# Talking a Small Binder onto an Arginine-Rich Surface

Our target was a nucleotidyltransferase family protein from Noviherbaspirillum, possibly one domain of a longer chain. Enzymes of this broad class transfer nucleotides onto other molecules. The binder was a minibinder of 65 residues. Nothing here was measured: the structures and the binding outcomes alike were computed.

Target: MALPSTTKAEMLIRADMWRMDCLDVVKNAGLPDWMIVAGFVRNLIWDHLHDRDVYTPLNDVDVAYFDPIDLSADTEQRIESHLRSFRPAIRWQVRNQARMHLRNGHPPYQSSADAISYYPELPTCIGVRLAGNNAVEIIAPHGMEHCWAHTIRPNPKTGYPNSVVRERAKNKRWLDIWPALQIEEENAV

Starting design: MTEDERLLERARRELERRLAAASDEEREEIIAEGELANANSVDDGDVDDEEEAHLFGAVIRELRQ

Here is the predicted structure of the unmutated complex.
Amino acid sequence: MALPSTTKAEMLIRADMWRMDCLDVVKNAGLPDWMIVAGFVRNLIWDHLHDRDVYTPLNDVDVAYFDPIDLSADTEQRIESHLRSFRPAIRWQVRNQARMHLRNGHPPYQSSADAISYYPELPTCIGVRLAGNNAVEIIAPHGMEHCWAHTIRPNPKTGYPNSVVRERAKNKRWLDIWPALQIEEENAV
Amino acid sequence: MTEDERLLERARRELERRLAAASDEEREEIIAEGELANANSVDDGDVDDEEEAHLFGAVIRELRQ
């Protein structure tokens, strides 16, 4: 029986001791509707697609949460400092998605899952958290198909131009690090 | 009005002014830079609040709603 795509990603996360440590640290901060997002899961999947023995280090760990009551940016900074006190080598970036829609130019978000559904590429629209029973939970608002694909598809929900996605990939060196990937060609009309 | 709302409103006025004065090529460059800055800030969160391109990008995306 083939495992569902989310189950396989959950198993990859569970087997990664460094990522599990990050999840444990963030869970203990007690943030509402939290998840670790974007490259945290995306890069692990891409490493797996490339049969990597040594996984690619992350530049930062991006934490989303959703608290419509405390919208203060100072709260985000205090949480970042708190996480850094436990793991000072990690560049934590903590953002309350309940306040980010104006800064991003999006409609108000309804949850952290809703917020990540606006990310520029479909494989980037992914997050992970620990449930109350410590089960690893993958959150993929657009499903997992594009996360496992070798083609990086721009997110049609937000409509970023293909040139923007190409420039992001170039600046982040995605095709150098993961050479089996390709960015979706623009549709001819 | 929140701090984010003030920043966005100020950016909207400035973008309108800049686009009105710009050539077609300059308009394309402003929009492209703003869209890239917006895309980078959406999943990174590490954005200087005063950086003009990121705020212009937010205005451009808001207009697509």
């Amino acid at each position: 029986m083939a495992l569902p795509s989310t189950t396989k990603a959950e198993m990859l996360i569970r087997a990664d001791m460094w990522r599990m440590d990050c999840l444990d640290v963030v869970k203990n901060a007690g943030l509402p509707d939290w998840m670790i997002v974007a490259g945290f899961v995306r890069n692990l999947i891409w490493d797996h697609l490339h049969d990597r023995d040594v996984y690619t280090p992350l530049n930062d760990v991006d934490v989303a949460y959703f608290d419509p009551i405390d919208l203060s940016a100072d709260t985000e900074q205090r949480i970042e400092s708190h996480l850094r006190s436990f793991r000072p080598a990690i560049r934590w970036q903590v953002r309350n998605q309940a306040r980010m829609h104006l800064r991003n130019g999006h409609p108000p978000y309804q949850s952290s899952a809703d917020a990540i559904s606006y990310y520029p590429e479909l494989p980037t629209c992914i997050g992970v958290r620990l449930a109350g029973n410590n089960a690893v939970e993958i959150i993929a608002p657009h499903g997992m198909e594009h996360c496992w694909a070798h083609t990086i598809r721009p997110n049609p929900k937000t409509g970023y131009p293909n040139s923007v996605v190409r420039e992001r990939a170039k600046n982040k060196r995605w095709l150098d690090i993961w050479p089996a990937l390709q960015i979706e060609e623009e549709n001819a009309v | 009005m929140t701090e984010d709302e003030r920043l966005l409103e100020r950016a909207r006025r400035e973008l309108e002014r800049r686009l009105a004065a710009a050539s077609d090529e300059e308009r394309e460059e402003i929009i492209a830079e703003g869209e890239l800055a917006n895309a980078n800030s959406v999943d990174d969160g590490d954005v200087d609040d005063e950086e003009e391109a990121h705020l212009f990008g937010a205005v451009i995306r808001e207009l697509r709603q």

## How the starting design sat

The binder had three helices, and each reached the target. The surface beneath them was strongly basic, with R91, R95, R99, R103, R168 and K172 of the target all at or near the contact, alongside greasy and aromatic patches at L102, Y119, Y160, P161 and V164.

From helix 1, D4 formed salt bridges with target R99 and R103, while L8 rested on target L102. Helix 2 did much of the work. E35 lay against P161, L36 against E167, and A39 against P120 and Y160. The side chain of N38 hydrogen-bonded to Y160 and to the backbone of N104; that of N40 hydrogen-bonded to R168. D43 paired with R168, although target E121, also negative, was close by. In the loop that followed, D46 paired with R91 and D49 with R103, and the backbone of G45 hydrogen-bonded to R95. Helix 3 added A58 against N104, and R61 and R64, which hydrogen-bonded to the backbone of the target's T158 and G159.

This was the first template. Each round made one or more replacements in the template and compared the result with it.

## Round 1: L8Y

The replacement was L8Y, in helix 1. With L8Y, the predicted hold of the binder on the target was essentially unchanged, so the template stayed as it was. Leucine had rested on target L102, and tyrosine did the same. Around it, the binder's L55 gained contact with R103, while D4 lost its touch on L102 and N38 its packing against Y160. A likely reason for the tie is that tyrosine's ring is nonpolar enough to stand in for leucine against L102.

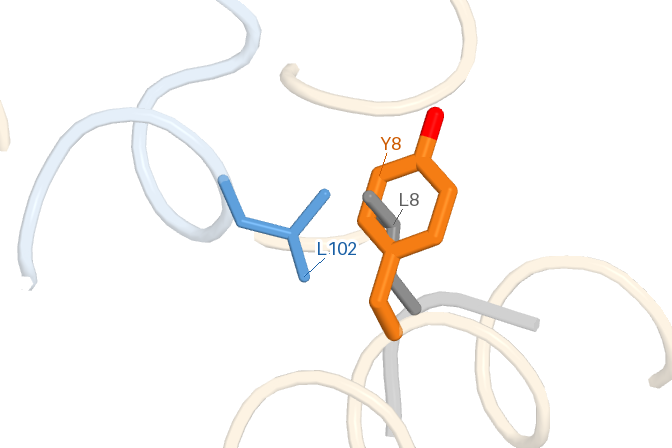
L8Y, with the old side chain in gray, the new one in orange and target residue L102 in blue. Only one of the repeated predictions is pictured each time, with dashes for its possible hydrogen bonds; the discussion ignores those that don't recur across predictions.

## Round 2: V47E

The replacement was V47E, in the loop between helices 2 and 3. What V47E did to binding, by prediction, was leave it about as it was, and the template was kept. The valine had only grazed target R103, and the glutamate made no lasting contact at all. Arginines were nearby, so an acid might have been expected to find a partner, but none appeared in the model. Probably little changed because little had been at stake.

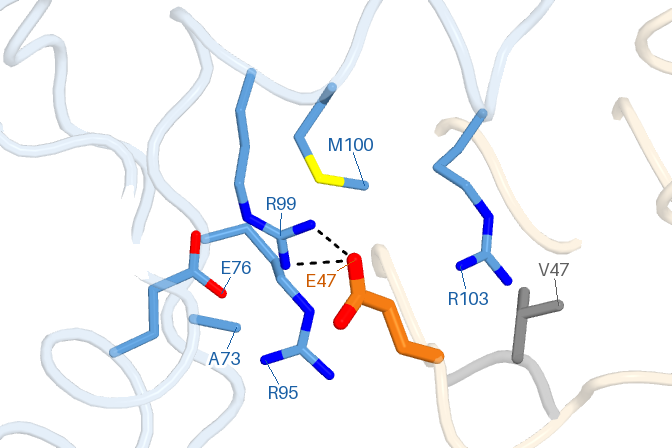
V47E, shown with target residues A73, E76, R95, R99, M100 and R103.

## Round 3: N38M

The replacement was N38M, in helix 2. Variant N38M behaved in the predictions as a binder equivalent to the template, which therefore stood. The asparagine side chain had hydrogen-bonded to Y160 and to the backbone of N104. Methionine cannot make such bonds, and it settled against N104 instead. Elsewhere, the binder's D44 gained a salt bridge with K172, and H54 a hydrogen bond to the backbone of R103, while G45 lost its backbone bond to R95. The new contacts may have offset the lost ones.

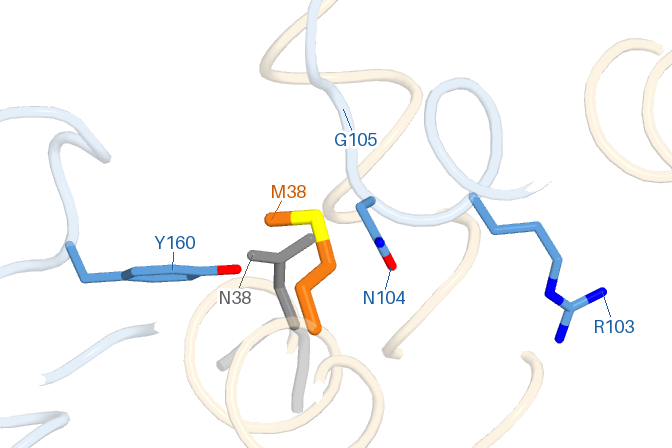
N38M, shown with target residues R103, N104, G105 and Y160.

## Round 4: E35Q + G45D + V47T

Three replacements came together: E35Q in helix 2, and G45D and V47T in the loop after it. Relative to the template, the trio seemed to leave predicted complex formation about unaffected, and none of it was carried forward. Q35 stayed against target P161, just as the glutamate had. D45 gave up glycine's backbone hydrogen bond to R95 and gained a salt bridge with K172, but it also sat near D60, another acid. T47 made no steady contact. At position 45, then, attraction and repulsion probably arrived together.

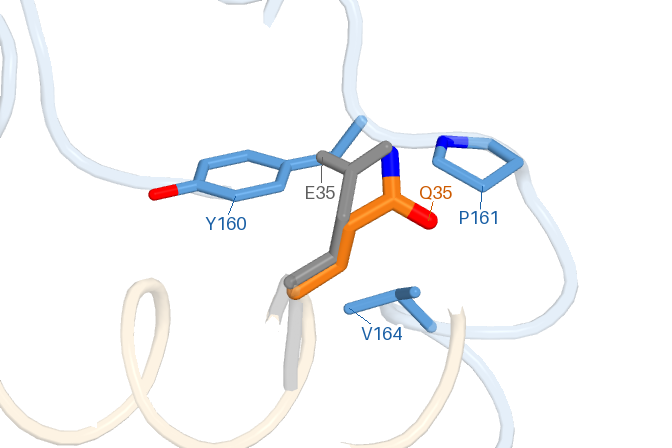
The E35Q part of the round, shown with target residues Y160, P161 and V164.

## Round 5: E35R + S41A + L55R

The replacements were E35R and S41A in helix 2, and L55R in helix 3. After this trio, the binder was expected to bind far more loosely, and the template stayed. The model gave no pose reliable enough to read, so there are no new contacts to discuss. In the template, E35 had lain against P161, while S41 and L55 had only brushed N104 and R103. Two of the newcomers were positively charged, which is plausibly a poor match for so basic a surface, but the round cannot say which replacement did the harm.

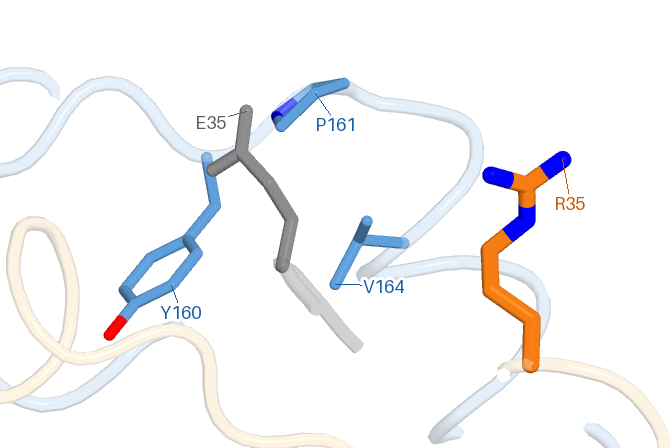
The E35R part of the round, laid onto the earlier design's pose, with target residues Y160, P161 and V164.

## Round 6: A58I

The replacement was A58I, in helix 3. With A58I, the predicted hold of the binder on the target was about unchanged, and the template remained. Alanine had sat against target N104; the larger isoleucine lay against R103 instead. Meanwhile D4, over in helix 1, lost its packing against L102 and R103. The extra nonpolar surface here was probably offset by that loss.

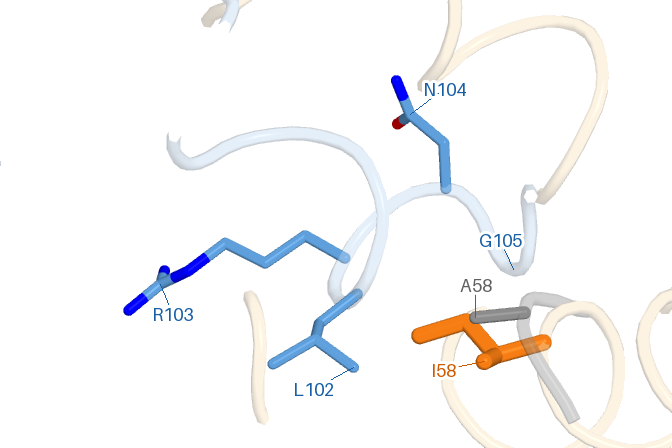
A58I, shown with target residues L102, R103, N104 and G105.

## Round 7: E35K

The replacement was E35K, in helix 2, this time alone. What E35K did to binding, by prediction, was weaken it greatly, and the template was kept. Again no trustworthy pose came back, so the new contacts are unknown. Losing the negative charge is unlikely to be the whole story, because E35Q had been tolerated as part of a trio in round 4. The likelier trouble is the positive charge that lysine brings to a surface already rich in arginine.

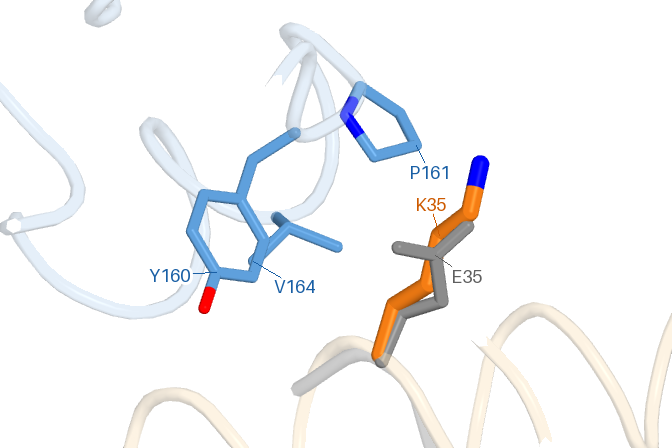
E35K, laid onto the earlier design's pose, with target residues Y160, P161 and V164.

## Round 8: E35Q + L36V + H54F

The replacements were E35Q and L36V in helix 2, and H54F in helix 3. Variant E35Q + L36V + H54F behaved in the predictions as a much improved binder, and all three replacements were carried into a new template. Q35 now touched Y160 as well as P161. V36 lay against V164 in addition to E167. The largest change in contact was at position 54, where histidine had made no steady contact and phenylalanine covered L102 and R103.

Around them, E50 gained a salt bridge with R103, and the backbone of S41 a hydrogen bond to the same arginine, while D4 lost its own pairing with R103. Added nonpolar contact is a reasonable explanation, though this round alone cannot divide the credit.

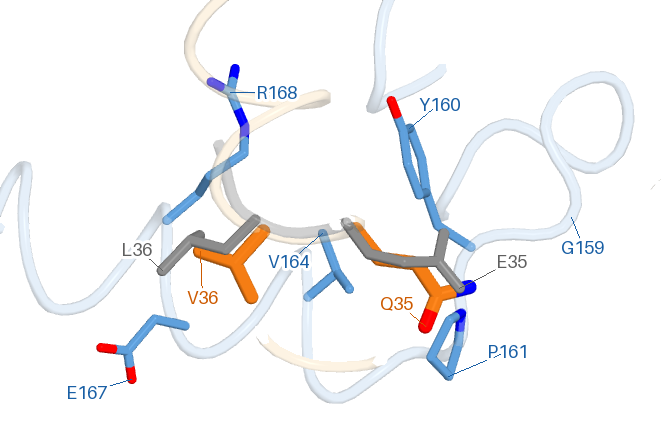
The E35Q and L36V parts of the round, shown with target residues G159, Y160, P161, V164, E167 and R168.

## Round 9: V36S + N40H + D43W

All three replacements were in helix 2: V36S, N40H and D43W. Relative to the new template, they seemed to disfavor predicted complex formation strongly, and none was kept. No dependable pose emerged. What was put at risk is clear, though: V36 against V164 and E167, N40's hydrogen bond to R168, and D43's salt bridge with that same arginine. Tryptophan carries no charge to pair with R168, which may have contributed, but the three effects cannot be separated.

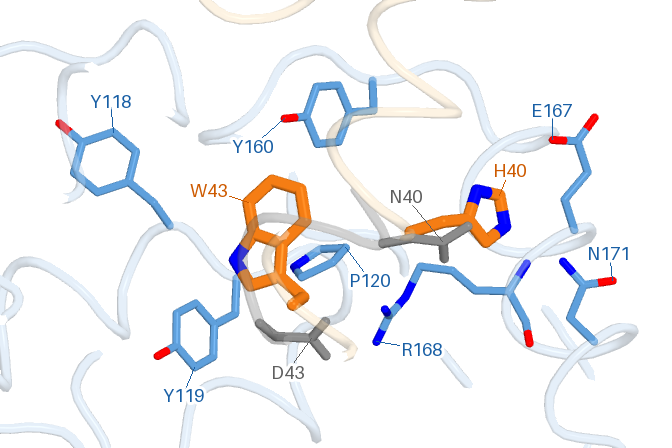
The N40H and D43W parts of the round, shown with target residues Y118, Y119, P120, Y160, E167, R168 and N171.

## Round 10: S41D

The replacement was S41D, in helix 2. After S41D, the binder was predicted to bind far more loosely, and the template stayed. This one is a puzzle. Serine had hydrogen-bonded to target R103 through both its backbone and its side chain, and aspartate formed a salt bridge with that arginine, which sounds like a fair trade. But E50 lost its own salt bridge with R103, A53 lost contact there too, and Q35 came away from P161. Perhaps one acid merely displaced another; the contacts do not fully explain so large a drop.

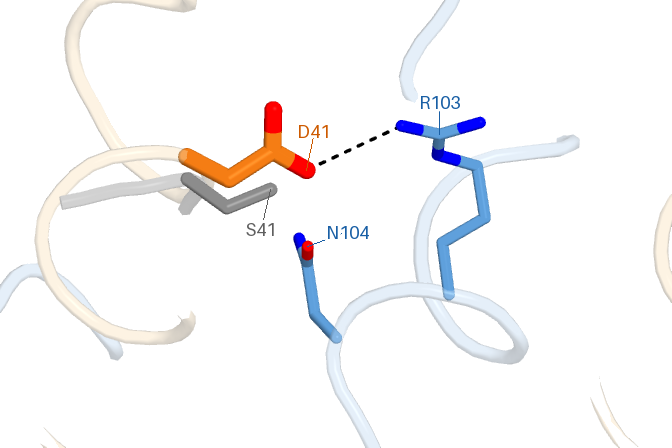
S41D, shown with target residues R103 and N104.

## Round 11: E50R

The replacement was E50R, at the start of helix 3. With E50R, the predicted hold of the binder on the target loosened greatly, and the template was retained. Glutamate had formed a salt bridge with target R103. Arginine made no steady contact with the target. The natural inference is charge: a positive side chain replaced a negative one where the target itself is positive.

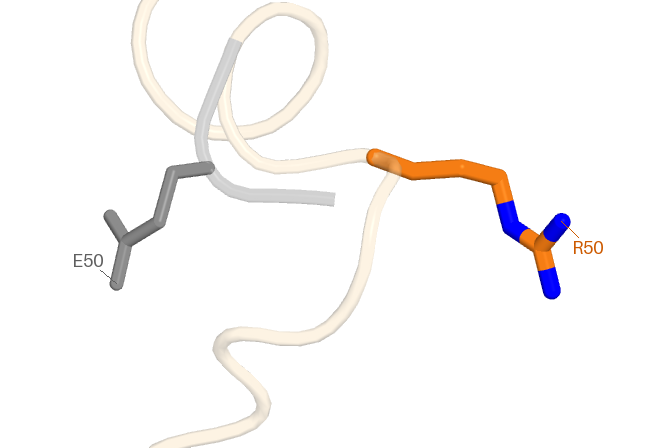
E50R, with the old binder laid onto the new pose and no target residue close enough to be drawn.

## Round 12: R64M

The replacement was R64M, near the end of helix 3. What R64M did to binding, by prediction, was leave it much as it was, and the template did not change. Arginine's side chain had hydrogen-bonded to the backbone of target G105 and rested on P107. Methionine only skimmed both residues. R61 picked up contact with L102, which may have made up part of the difference. This edge of the interface seems forgiving.

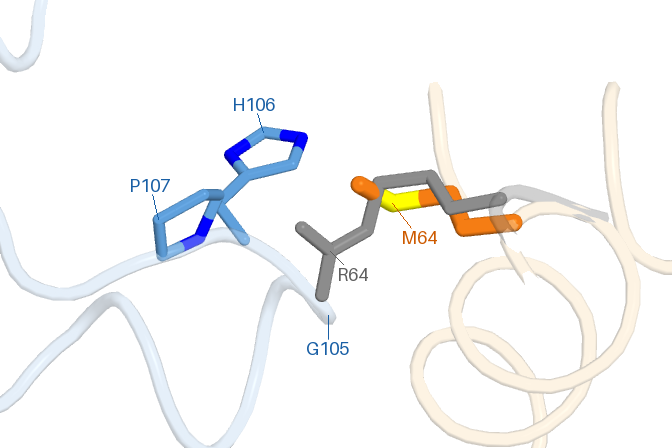
R64M, shown with target residues G105, H106 and P107.

## Round 13: E50W

The replacement was E50W, back at the start of helix 3. Variant E50W behaved in the predictions as a binder about equivalent to the template, so E50 stayed. The salt bridge with R103 was gone, but tryptophan spread over R95, M100 and R103. Q35 lost its contact with P161, and N40 its hydrogen bond to R168. A broad aromatic surface probably compensated for the missing charge. Set beside E50R, this suggests that position 50 can do without an acid, but not with a repelling base.

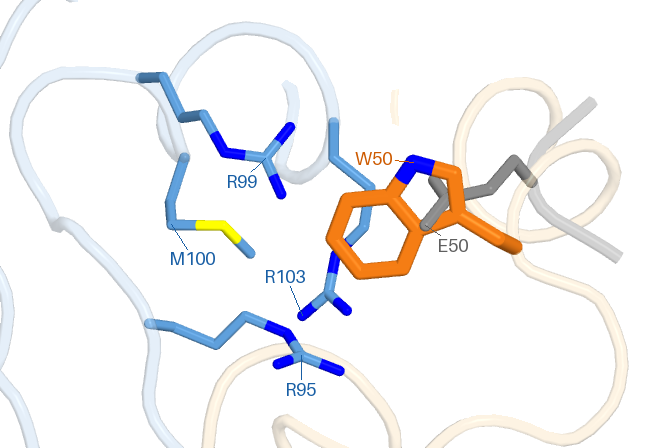
E50W, shown with target residues R95, R99, M100 and R103.

## Round 14: V36Y + A39M + R64N

The replacements were V36Y and A39M in helix 2, and R64N in helix 3. Relative to the template, they seemed to disfavor predicted complex formation strongly, and none was adopted. The pose was too uncertain to interpret. In the template, V36 had lain against V164 and E167, and A39 against P120 and Y160. Both helix 2 replacements were much bulkier than what they replaced, so crowding is a fair suspicion, but no single replacement can be blamed.

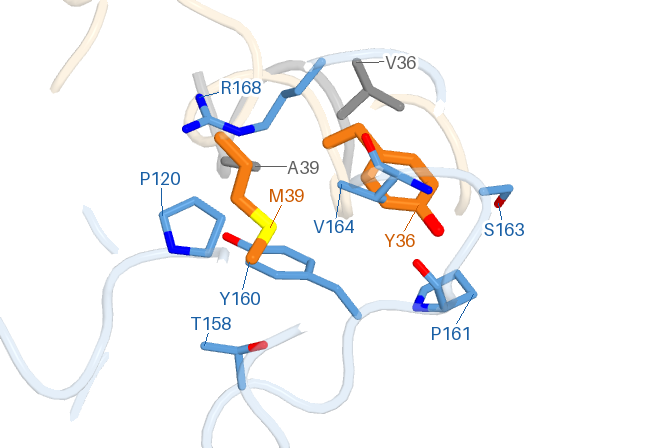
The V36Y and A39M parts of the round, laid onto the earlier design's pose, with target residues P120, T158, Y160, P161, S163, V164 and R168.

## Round 15: G45Q + G57I + R61K

The replacements were G45Q in the loop, and G57I and R61K in helix 3. After this trio, the binder was expected to bind far more loosely, and the template stood. Q45 rested on target R95 but lost the backbone hydrogen bond glycine had made there. I57 gained contact with R103. K61 made no steady contact, whereas R61 had hydrogen-bonded to the backbone of L102. S41's backbone bond to R103 also disappeared. Lost hydrogen bonds probably outweighed the added packing, with the shares unknown.

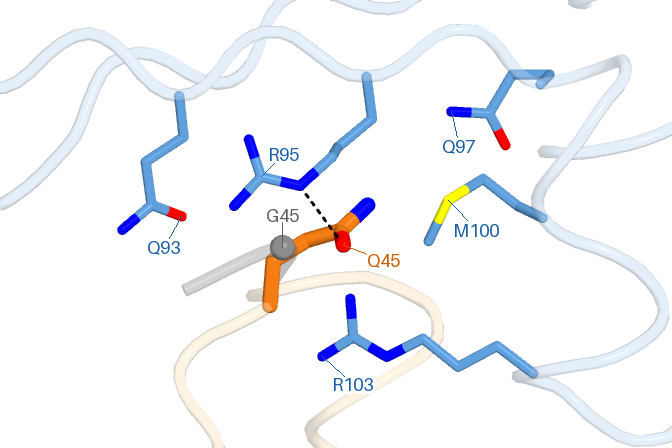
The G45Q part of the round, shown with target residues Q93, R95, Q97, M100 and R103.

## Round 16: F54H

The replacement was F54H, in helix 3, which put the starting design's residue back. With F54H, the predicted hold of the binder on the target loosened greatly, and F54 stayed in the template. Phenylalanine had covered L102 and R103; histidine touched nothing steadily. The salt bridge from E50 to R103 and the backbone bond from S41 to R103 went with it. Histidine is more polar and offers less nonpolar surface to L102, a likely reason. In this template, then, much of the predicted strength depended on F54.

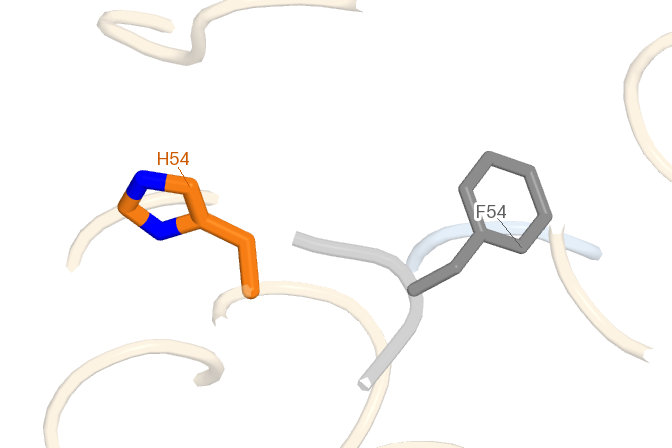
F54H, with the old binder laid onto the new pose and no target residue close enough to be drawn.

## Round 17: S41Q + D43L + R61T

The replacements were S41Q and D43L in helix 2, and R61T in helix 3. What this trio did to binding, by prediction, was weaken it greatly, and the template was kept. L43 still lay against Y119, P120, T124 and R168, but it could not keep aspartate's salt bridge with R168. Q41 hydrogen-bonded to the backbone of R103, while T61 lost R61's bond to the backbone of L102. The missing charge at 43 is a plausible contributor, though not an isolated one.

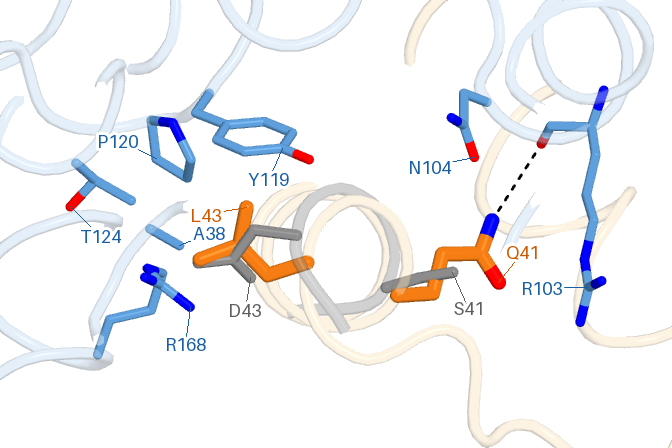
The S41Q and D43L parts of the round, shown with target residues A38, R103, N104, Y119, P120, T124 and R168.

## Round 18: L8A

The replacement was L8A, in helix 1. Variant L8A behaved in the predictions as a plainly improved binder, and it was carried forward. In this template, leucine had only brushed target L102; the smaller alanine rested on it, and D4 regained contact with L102 as well. Against that, A39 lost a backbone hydrogen bond to Y160, and R61 its bond to the backbone of L102. A smaller side chain may simply fit better here, but the contacts are mixed and do not settle the matter.

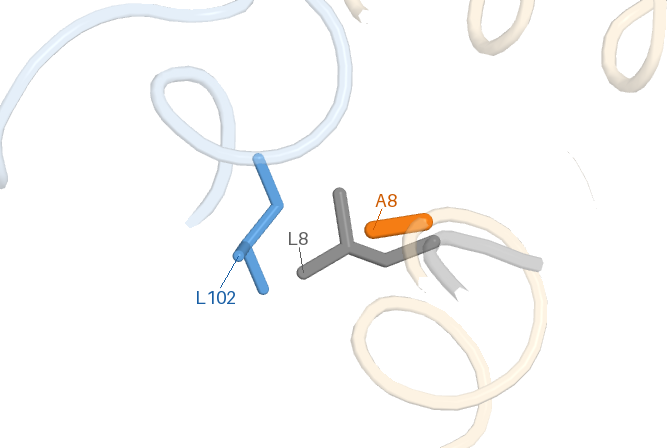
L8A, shown with target residue L102.

## The design we ended with

The best design carried four replacements relative to the start: L8A, E35Q, L36V and H54F. It was predicted to bind far better than the starting design, with a confidently modelled interface.

Final design: MTEDERLAERARRELERRLAAASDEEREEIIAEGQVANANSVDDGDVDDEEEAFLFGAVIRELRQ

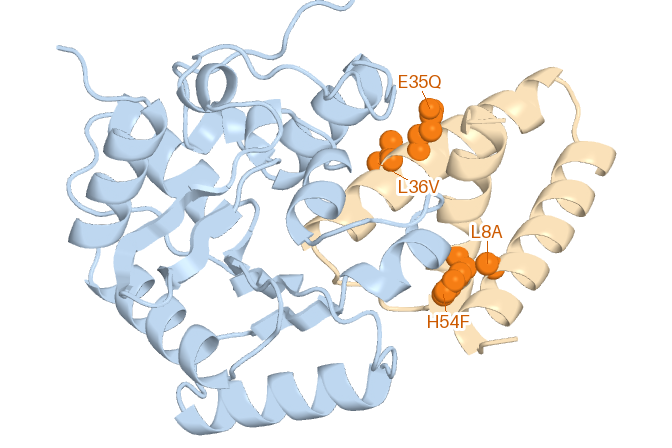
The whole final complex, with the target in pale blue, the binder in pale orange and the side chains that differ from the start as orange spheres.

## What this target wants from a binder

The predictions favor nonpolar surface set among well-placed acids. Position 54 is the clearest case: phenylalanine against target L102 and R103 was strongly preferred to histidine.

Near R103, position 50 wants glutamate or a broad aromatic such as tryptophan, and not arginine. An acid is no cure-all, however, since aspartate at 41 was predicted to be costly; serine is the safer choice there.

On helix 2, position 35 accepts glutamate or glutamine beside P161, while lysine was strongly disfavored, and arginine came in a failing group. Position 36 suits a modest aliphatic side chain against V164; serine and tyrosine appeared only in groups that lost. At 43, aspartate facing R168 is worth keeping, although both replacements tried there came with others.

At position 8, alanine beat leucine in the later template, while tyrosine merely matched leucine in the first. Positions 47 and 64 look tolerant. Above all, the predictions advise against adding positive charge where this target already supplies so much of its own.